# Side-chain swaps in a minibinder against a Sphingobacterium transcriptional repressor

The target is a transcriptional repressor from Sphingobacterium.

Target sequence: MKKQKQADHQHTGAVAGLLSQLQSYCVARRMKYSEKRLMVAIKLAEIDRKIEAEELWILLKKDGYPISIASVYLNLGVLVDAGICISERITQRQALYCVRAIA

Starting binder sequence: QKKISKKEARERFEKKIDKVASKFPPEYRREFYEDVYEFMDQIIGEFEGDYVDLDDFEQFARTLNQLLDYSARRIRKRIKRRRRKKQ

The two are predicted to dock like this:
Amino acid sequence: MKKQKQADHQHTGAVAGLLSQLQSYCVARRMKYSEKRLMVAIKLAEIDRKIEAEELWILLKKDGYPISIASVYLNLGVLVDAGICISERITQRQALYCVRAIA
Amino acid sequence: QKKISKKEARERFEKKIDKVASKFPPEYRREFYEDVYEFMDQIIGEFEGDYVDLDDFEQFARTLNQLLDYSARRIRKRIKRRRRKKQ
Repeated sequence: MKKQKQADHQHTGAVAGLLSQLQSYCVARRMKYSEKRLMVAIKLAEIDRKIEAEELWILLKKDGYPISIASVYLNLGVLVDAGICISERITQRQALYCVRAIA
Repeated sequence: QKKISKKEARERFEKKIDKVASKFPPEYRREFYEDVYEFMDQIIGEFEGDYVDLDDFEQFARTLNQLLDYSARRIRKRIKRRRRKKQ
């Protein structure tokens, strides 16, 4: 039990740090708590590659998370503004998203 | 630090939304508005008080543009499929 929890903690620890940064940003901006925002951030961190908003939305739906495409776009915007996620425009109409520290 | 009122931000978002919606046949506008008004309502409701930081507003305007592009592509695909079924 503890050994399995230690392995999960290593993966969860990186995500927990990211979520703590996001929460501090939102509190400083007087933004309300949002579980959907946390789900978007967690999924983006798990993917660990550049992704379009629509693909992220499809993957979240495959995981069974009830989220609209509008909520995905909104929360990606918050993550970019918080400095957690970067947005790379590949065309006038398309952008890719990833966590800032891909390595 | 510059700010914009929620009322002005909503008005600016509504203008953007209406301009894009006017390019579609009326029967597709309702679904389009439902998606993008959800975005607007969520962003306005995410902040306490009556104001939004201007930098935040500008970032959300950019993401709104991306949502508008997605919705337009989706609607155009539906129009194209209906033309094929009617042929």

All structures and binding outcomes described here are computational predictions, not measurements.

Mutant 1. Q66->F, in the binder's third helix, underperforms the starting design by a wide margin in silico. The glutamine rests against target Y73 and hydrogen-bonds to target Y97, whereas the mutant cannot be placed reliably on the target. A bulky, nonpolar ring may fit poorly here. The starting design remains the reference, meaning the best design so far, on which each new mutant is built.

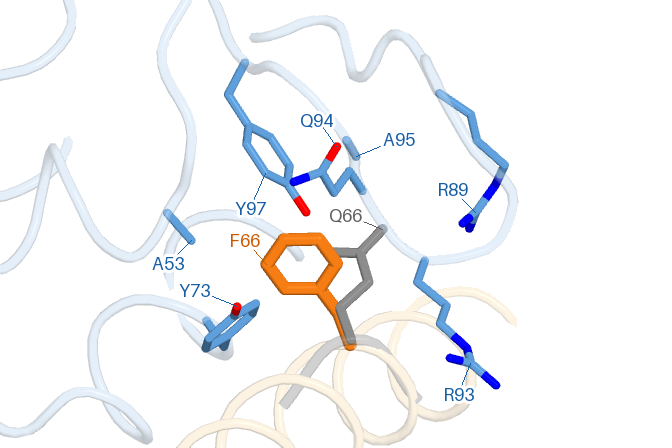
Q66->F laid onto the earlier design's pose, with the old side chain gray, the new one orange, and target residues including Y73 and Y97 blue. Throughout, dashed lines are the polar contacts of just the one model drawn; the description keeps to bonds found in a majority of the models.

Mutant 2. D56->V, also in helix 3, outperforms the reference in silico and is carried forward. The aspartate hydrogen-bonds to target Y25 and forms a salt bridge with target R29, but lies near the target's negatively charged D81. Valine simply leans on R29, while binder D55 picks up a salt bridge to that arginine. Relief of charge repulsion probably outweighs the lost hydrogen bond.

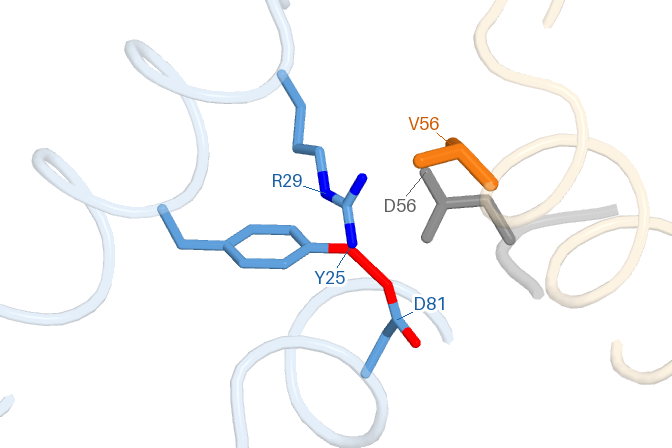
D56->V with target Y25, R29 and D81.

Mutant 3. With the loop swap G49->D, the binder outperforms the reference in silico and replaces it. Glycine has no lasting contact with the target; aspartate lies against target R30 and forms a salt bridge with it. This added charge pair is the likely source of the gain.

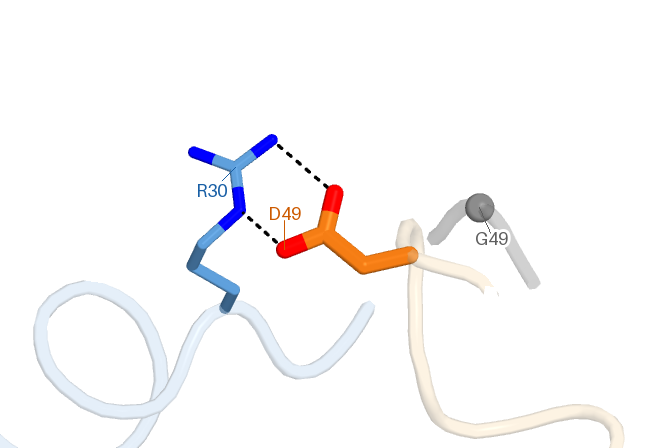
G49->D beside target R30.

Mutant 4. Q42->N and E46->F in helix 2, with D55->A in helix 3, together underperform in silico and are dropped. Position 42 trades its hydrogen bond to target S71 for contact with target L74. Binder F46 gains nonpolar contacts with target M31, L74 and V78 but gives up the salt bridge to R37, and binder A55 loses the one to target R29. The extra packing may not repay these polar losses, though no single swap can be blamed.

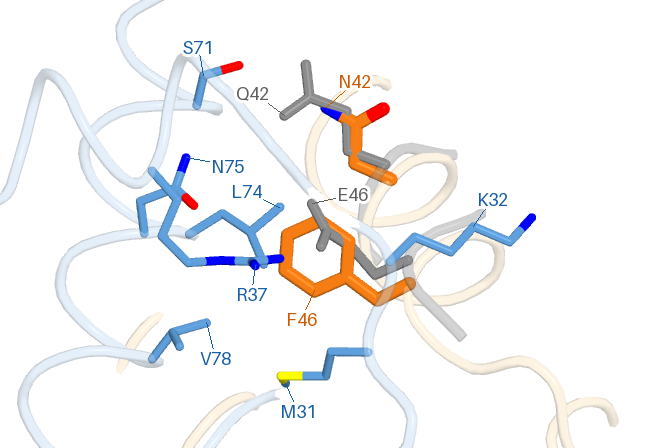
E46->F and Q42->N among target residues including M31, R37, S71 and L74.

Mutant 5. Combining V36->A and E46->S in helix 2 with R73->S in helix 3 gives a design that greatly outperforms in silico and becomes the reference. Binder S46 keeps the backbone hydrogen bond to target K32 but loses the salt bridge to target R37, which is evidently dispensable here. Position 36 has no stable target contact before or after, and position 73 stops grazing target E54 and R93. Meanwhile, binder Y70 gains a hydrogen bond to target E54, and binder E48 and F60 settle against target R30 and G77, respectively. The interface may be seating better overall, but the credit cannot be divided among the swaps.

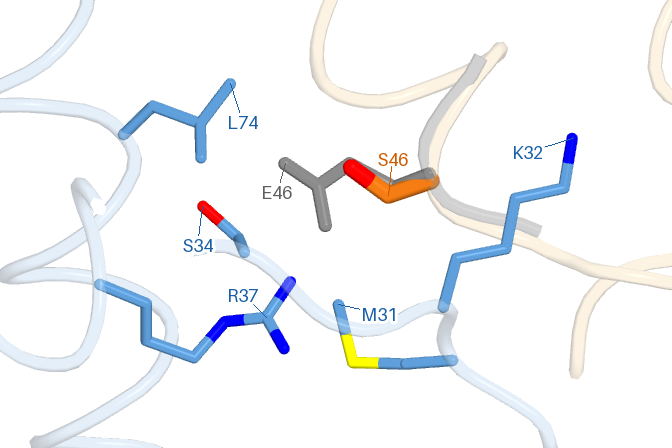
E46->S with target residues including M31, K32 and R37.

Mutant 6. T63->S, in helix 3, performs about as well as the reference in silico and is not kept. Threonine sits against target Y73 and G77, while serine, lacking its methyl group, only brushes them. That packing seems to contribute little.

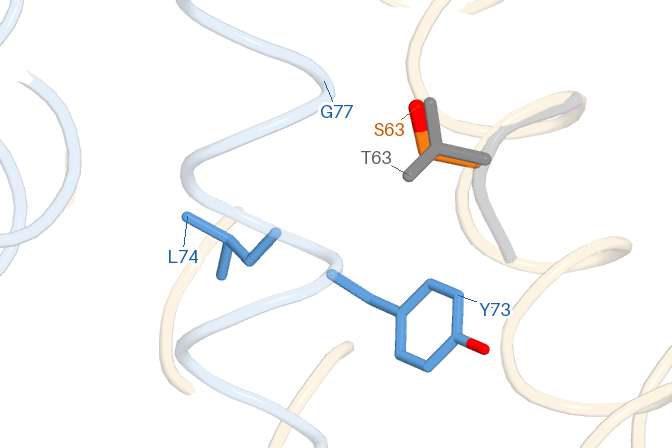
T63->S with target Y73, L74 and G77.

Mutant 7. The helix 3 swap Q66->D makes no clear difference in silico, so glutamine stays. Aspartate still touches target Y73 but loses the hydrogen bond to target Y97. This suggests that phenylalanine's trouble in mutant 1 comes from its size or nonpolar character more than from the missing bond.

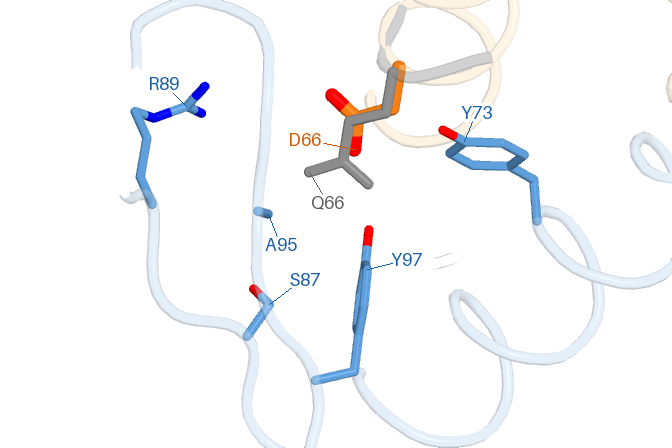
Q66->D with target residues including Y73, R89 and Y97.

Mutant 8. F47->L, in the loop, comes out level with the reference in silico and is set aside. Phenylalanine lies on target M31, whereas leucine only skims target R30, M31 and K32. Binder F60 shifts its contact from target G77 to M31, which may compensate.

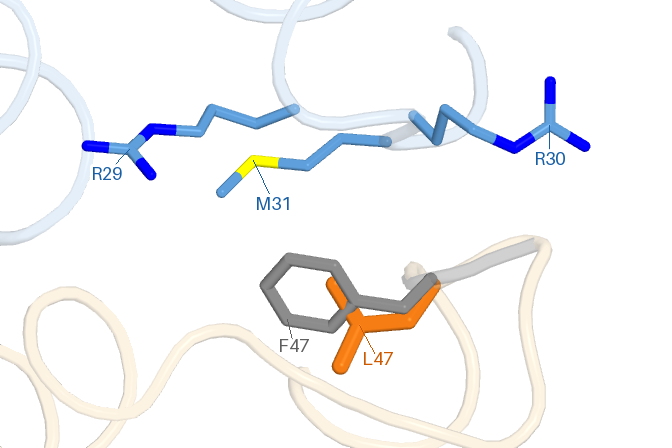
F47->L with target R29, R30 and M31.

Mutant 9. A design carrying S46->G in helix 2, E48->A in the loop and F60->Y in helix 3 underperforms in silico, leaving the reference unchanged. The backbone hydrogen bonds from positions 46 and 48 to target K32 and R30 survive. However, alanine loses glutamate's packing against those residues, and tyrosine keeps contact with target V78 but not G77. Reduced packing or glycine's tendency to loosen a helix could be responsible, and this mutant cannot separate them.

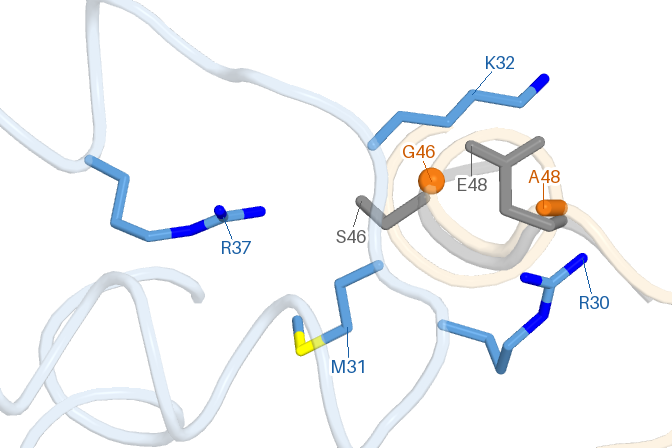
S46->G and E48->A with target R30, M31, K32 and R37.

Mutant 10. Q42->E in helix 2, E48->Y in the loop and Y70->H in helix 3 roughly match the reference in silico, and none is retained. Binder E42 keeps the hydrogen bond to target S71 and adds packing there and at L74, while binder Y48 adds contact with target M31. Histidine at 70 loses the hydrogen bond to target E54 and the contact with target I69. Gains and losses may cancel, or each may be small.

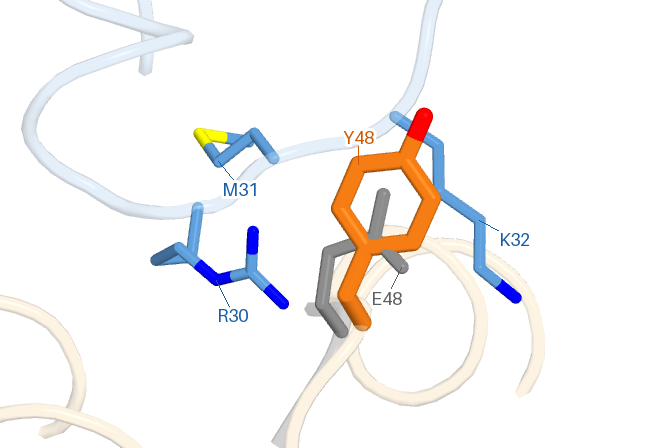
E48->Y with target R30, M31 and K32.

Mutant 11. The loop swap F47->H, joined by Q59->A and F60->H in helix 3, outperforms in silico, and all three enter the reference. Histidine at 47 preserves the contact with target M31. Position 59 now only grazes target D81, and position 60 leaves target G77 and V78 for faint contact with M31 and D81. Binder F39 also loses touch with target Y73. These mostly diminished contacts do not explain the improvement.

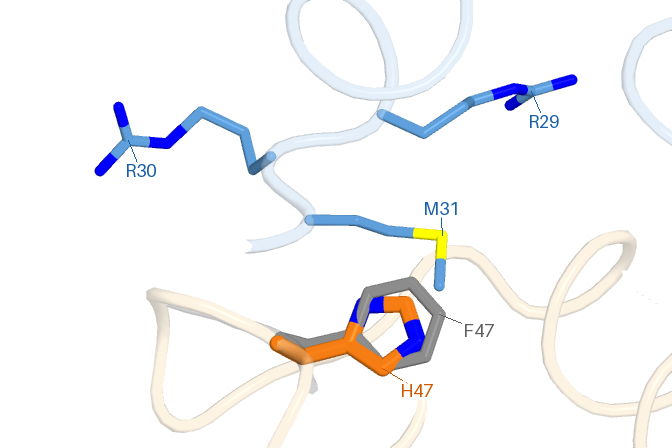
F47->H with target R29, R30 and M31.

Mutant 12. With L67->K, D69->E and Y70->H, all in helix 3, the binder underperforms severely in silico and is discarded. In the reference, binder L67 lies against target A70 and Y73, binder D69 hardly reaches target Q92, and binder Y70 engages target E54, I69 and Y73. The mutant has no dependable bound arrangement. Since Y70->H is tolerated in mutant 10, suspicion falls on placing a charged lysine in a nonpolar contact, although that swap is not tested alone.

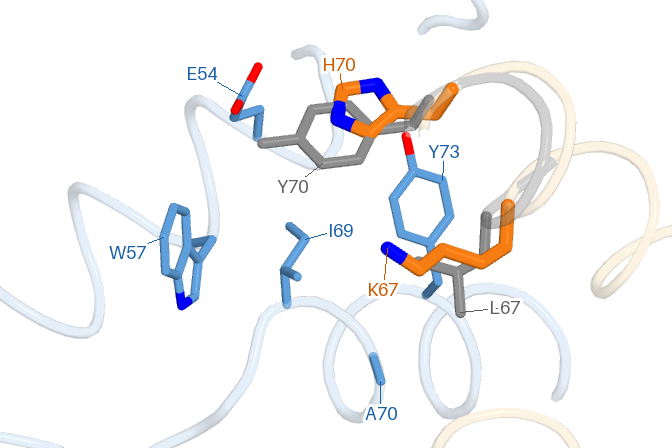
Y70->H and L67->K with target E54, W57, I69, A70 and Y73.

Mutant 13. E48->K reverses a loop charge and is on a par with the reference in silico, so it is not adopted. Lysine keeps the backbone hydrogen bond to target R30 and the packing against R30 and K32. It adds contact with target M31, but also puts a positive charge near R30. Backbone bonding and packing appear to matter more than charge here.

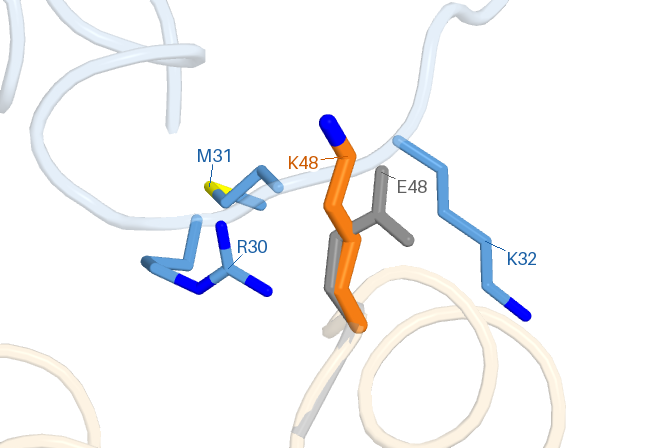
E48->K with target R30, M31 and K32.

Mutant 14. H47->E, in the same loop, strongly underperforms in silico, and histidine stays. The ring rests on target M31, while glutamate makes only glancing contact with target R29 through K32 and forms no salt bridge. Leucine also loses the M31 packing in mutant 8 without penalty, so the negative charge may be the problem. Alternatively, the loss may hurt more now that binder F60 is no longer there to compensate.

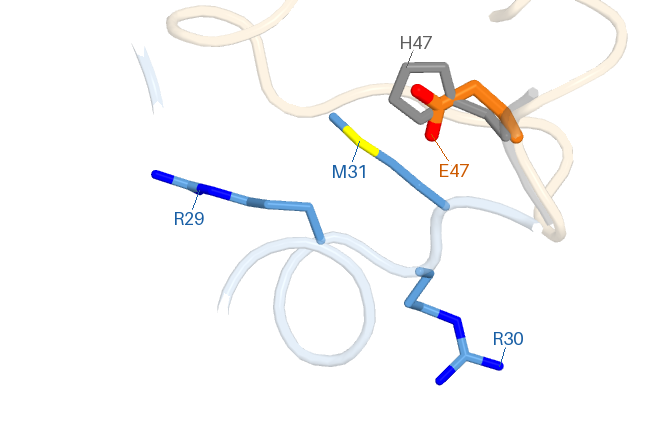
H47->E with target R29, R30 and M31.

Mutant 15. G45->E, in helix 2, leaves performance in silico essentially unchanged and is not carried forward. Both residues hydrogen-bond to target K32 through their backbone, which may be why adding a side chain has so little effect.

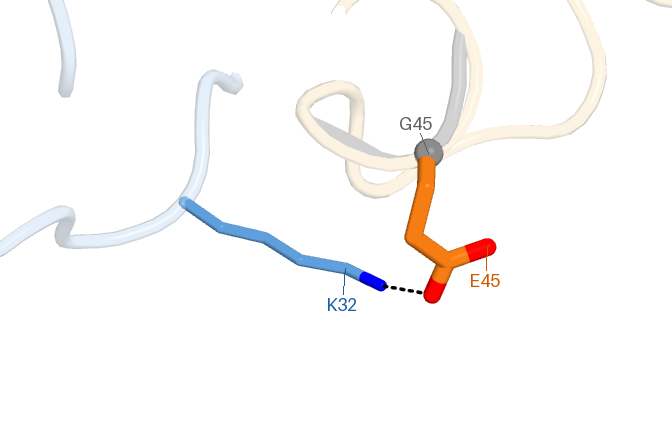
G45->E beside target K32.

Mutant 16. Q42->E, this time alone, roughly ties with the reference in silico, so helix 2 keeps its glutamine. Glutamate preserves the hydrogen bond to target S71 and adds a salt bridge to target K36 and contact with L74. These bring no clear predicted benefit, perhaps because pulling charged groups away from water offsets their pairing.

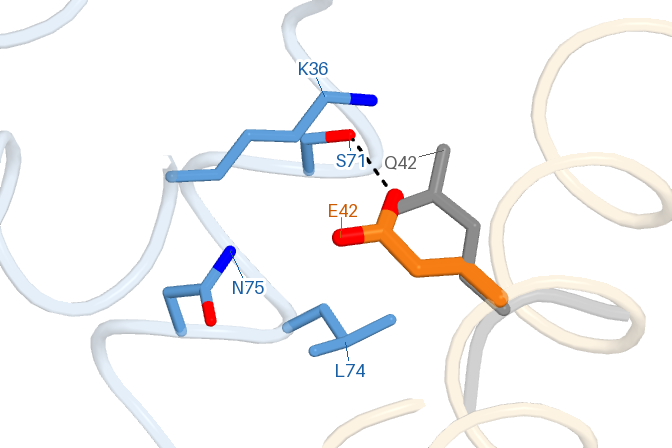
Q42->E with target K36, S71, L74 and N75.

The best design overall is mutant 11, which far outperforms the starting binder in silico and has a confidently predicted interface. It carries V36->A, E46->S, F47->H, G49->D, D56->V, Q59->A, F60->H and R73->S.

Final binder sequence: QKKISKKEARERFEKKIDKVASKFPPEYRREFYEDAYEFMDQIIGSHEDDYVDLDVFEAHARTLNQLLDYSASRIRKRIKRRRRKKQ

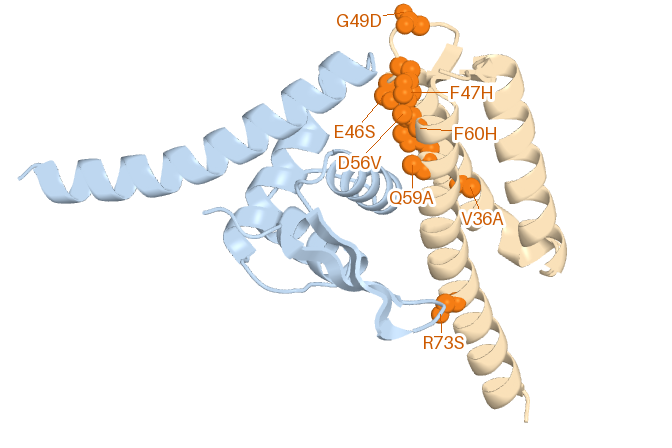
The whole final complex, with the target pale blue, the binder pale orange, and side chains that differ from the start as orange spheres.

The predictions favor a binder that meets the target's basic stretch from R29 to K32 with precisely placed acids. Binder D49 pairs with target R30, and binder D53 and D55 pair with target R29, but position 56, near target D81, does better with neutral valine. The binder's backbone at 45, 46 and 48 hydrogen-bonds to the same stretch. Position 45 accepts glutamate and 48 accepts a long side chain of either charge. Serine at 46 and histidine at 47 and 60 are favored, though only as members of combined swaps.

Along the target's helix from I69 to G77, the favored design places hydrophobic F39 and I43 against target L74, and L67 and Y70 against target Y73. Polar groups border this patch, with binder E38, Q42, Q66 and Y70 hydrogen-bonding to target S68, S71, Y97 and E54, respectively. Positions 42 and 66 also accept an acid, while 38, 39 and 43 are never varied, so their roles rest on modelled contacts alone. The predictions argue against phenylalanine at 66, glutamate at 47 and, less certainly, lysine at 67 or trading several polar contacts for nonpolar bulk.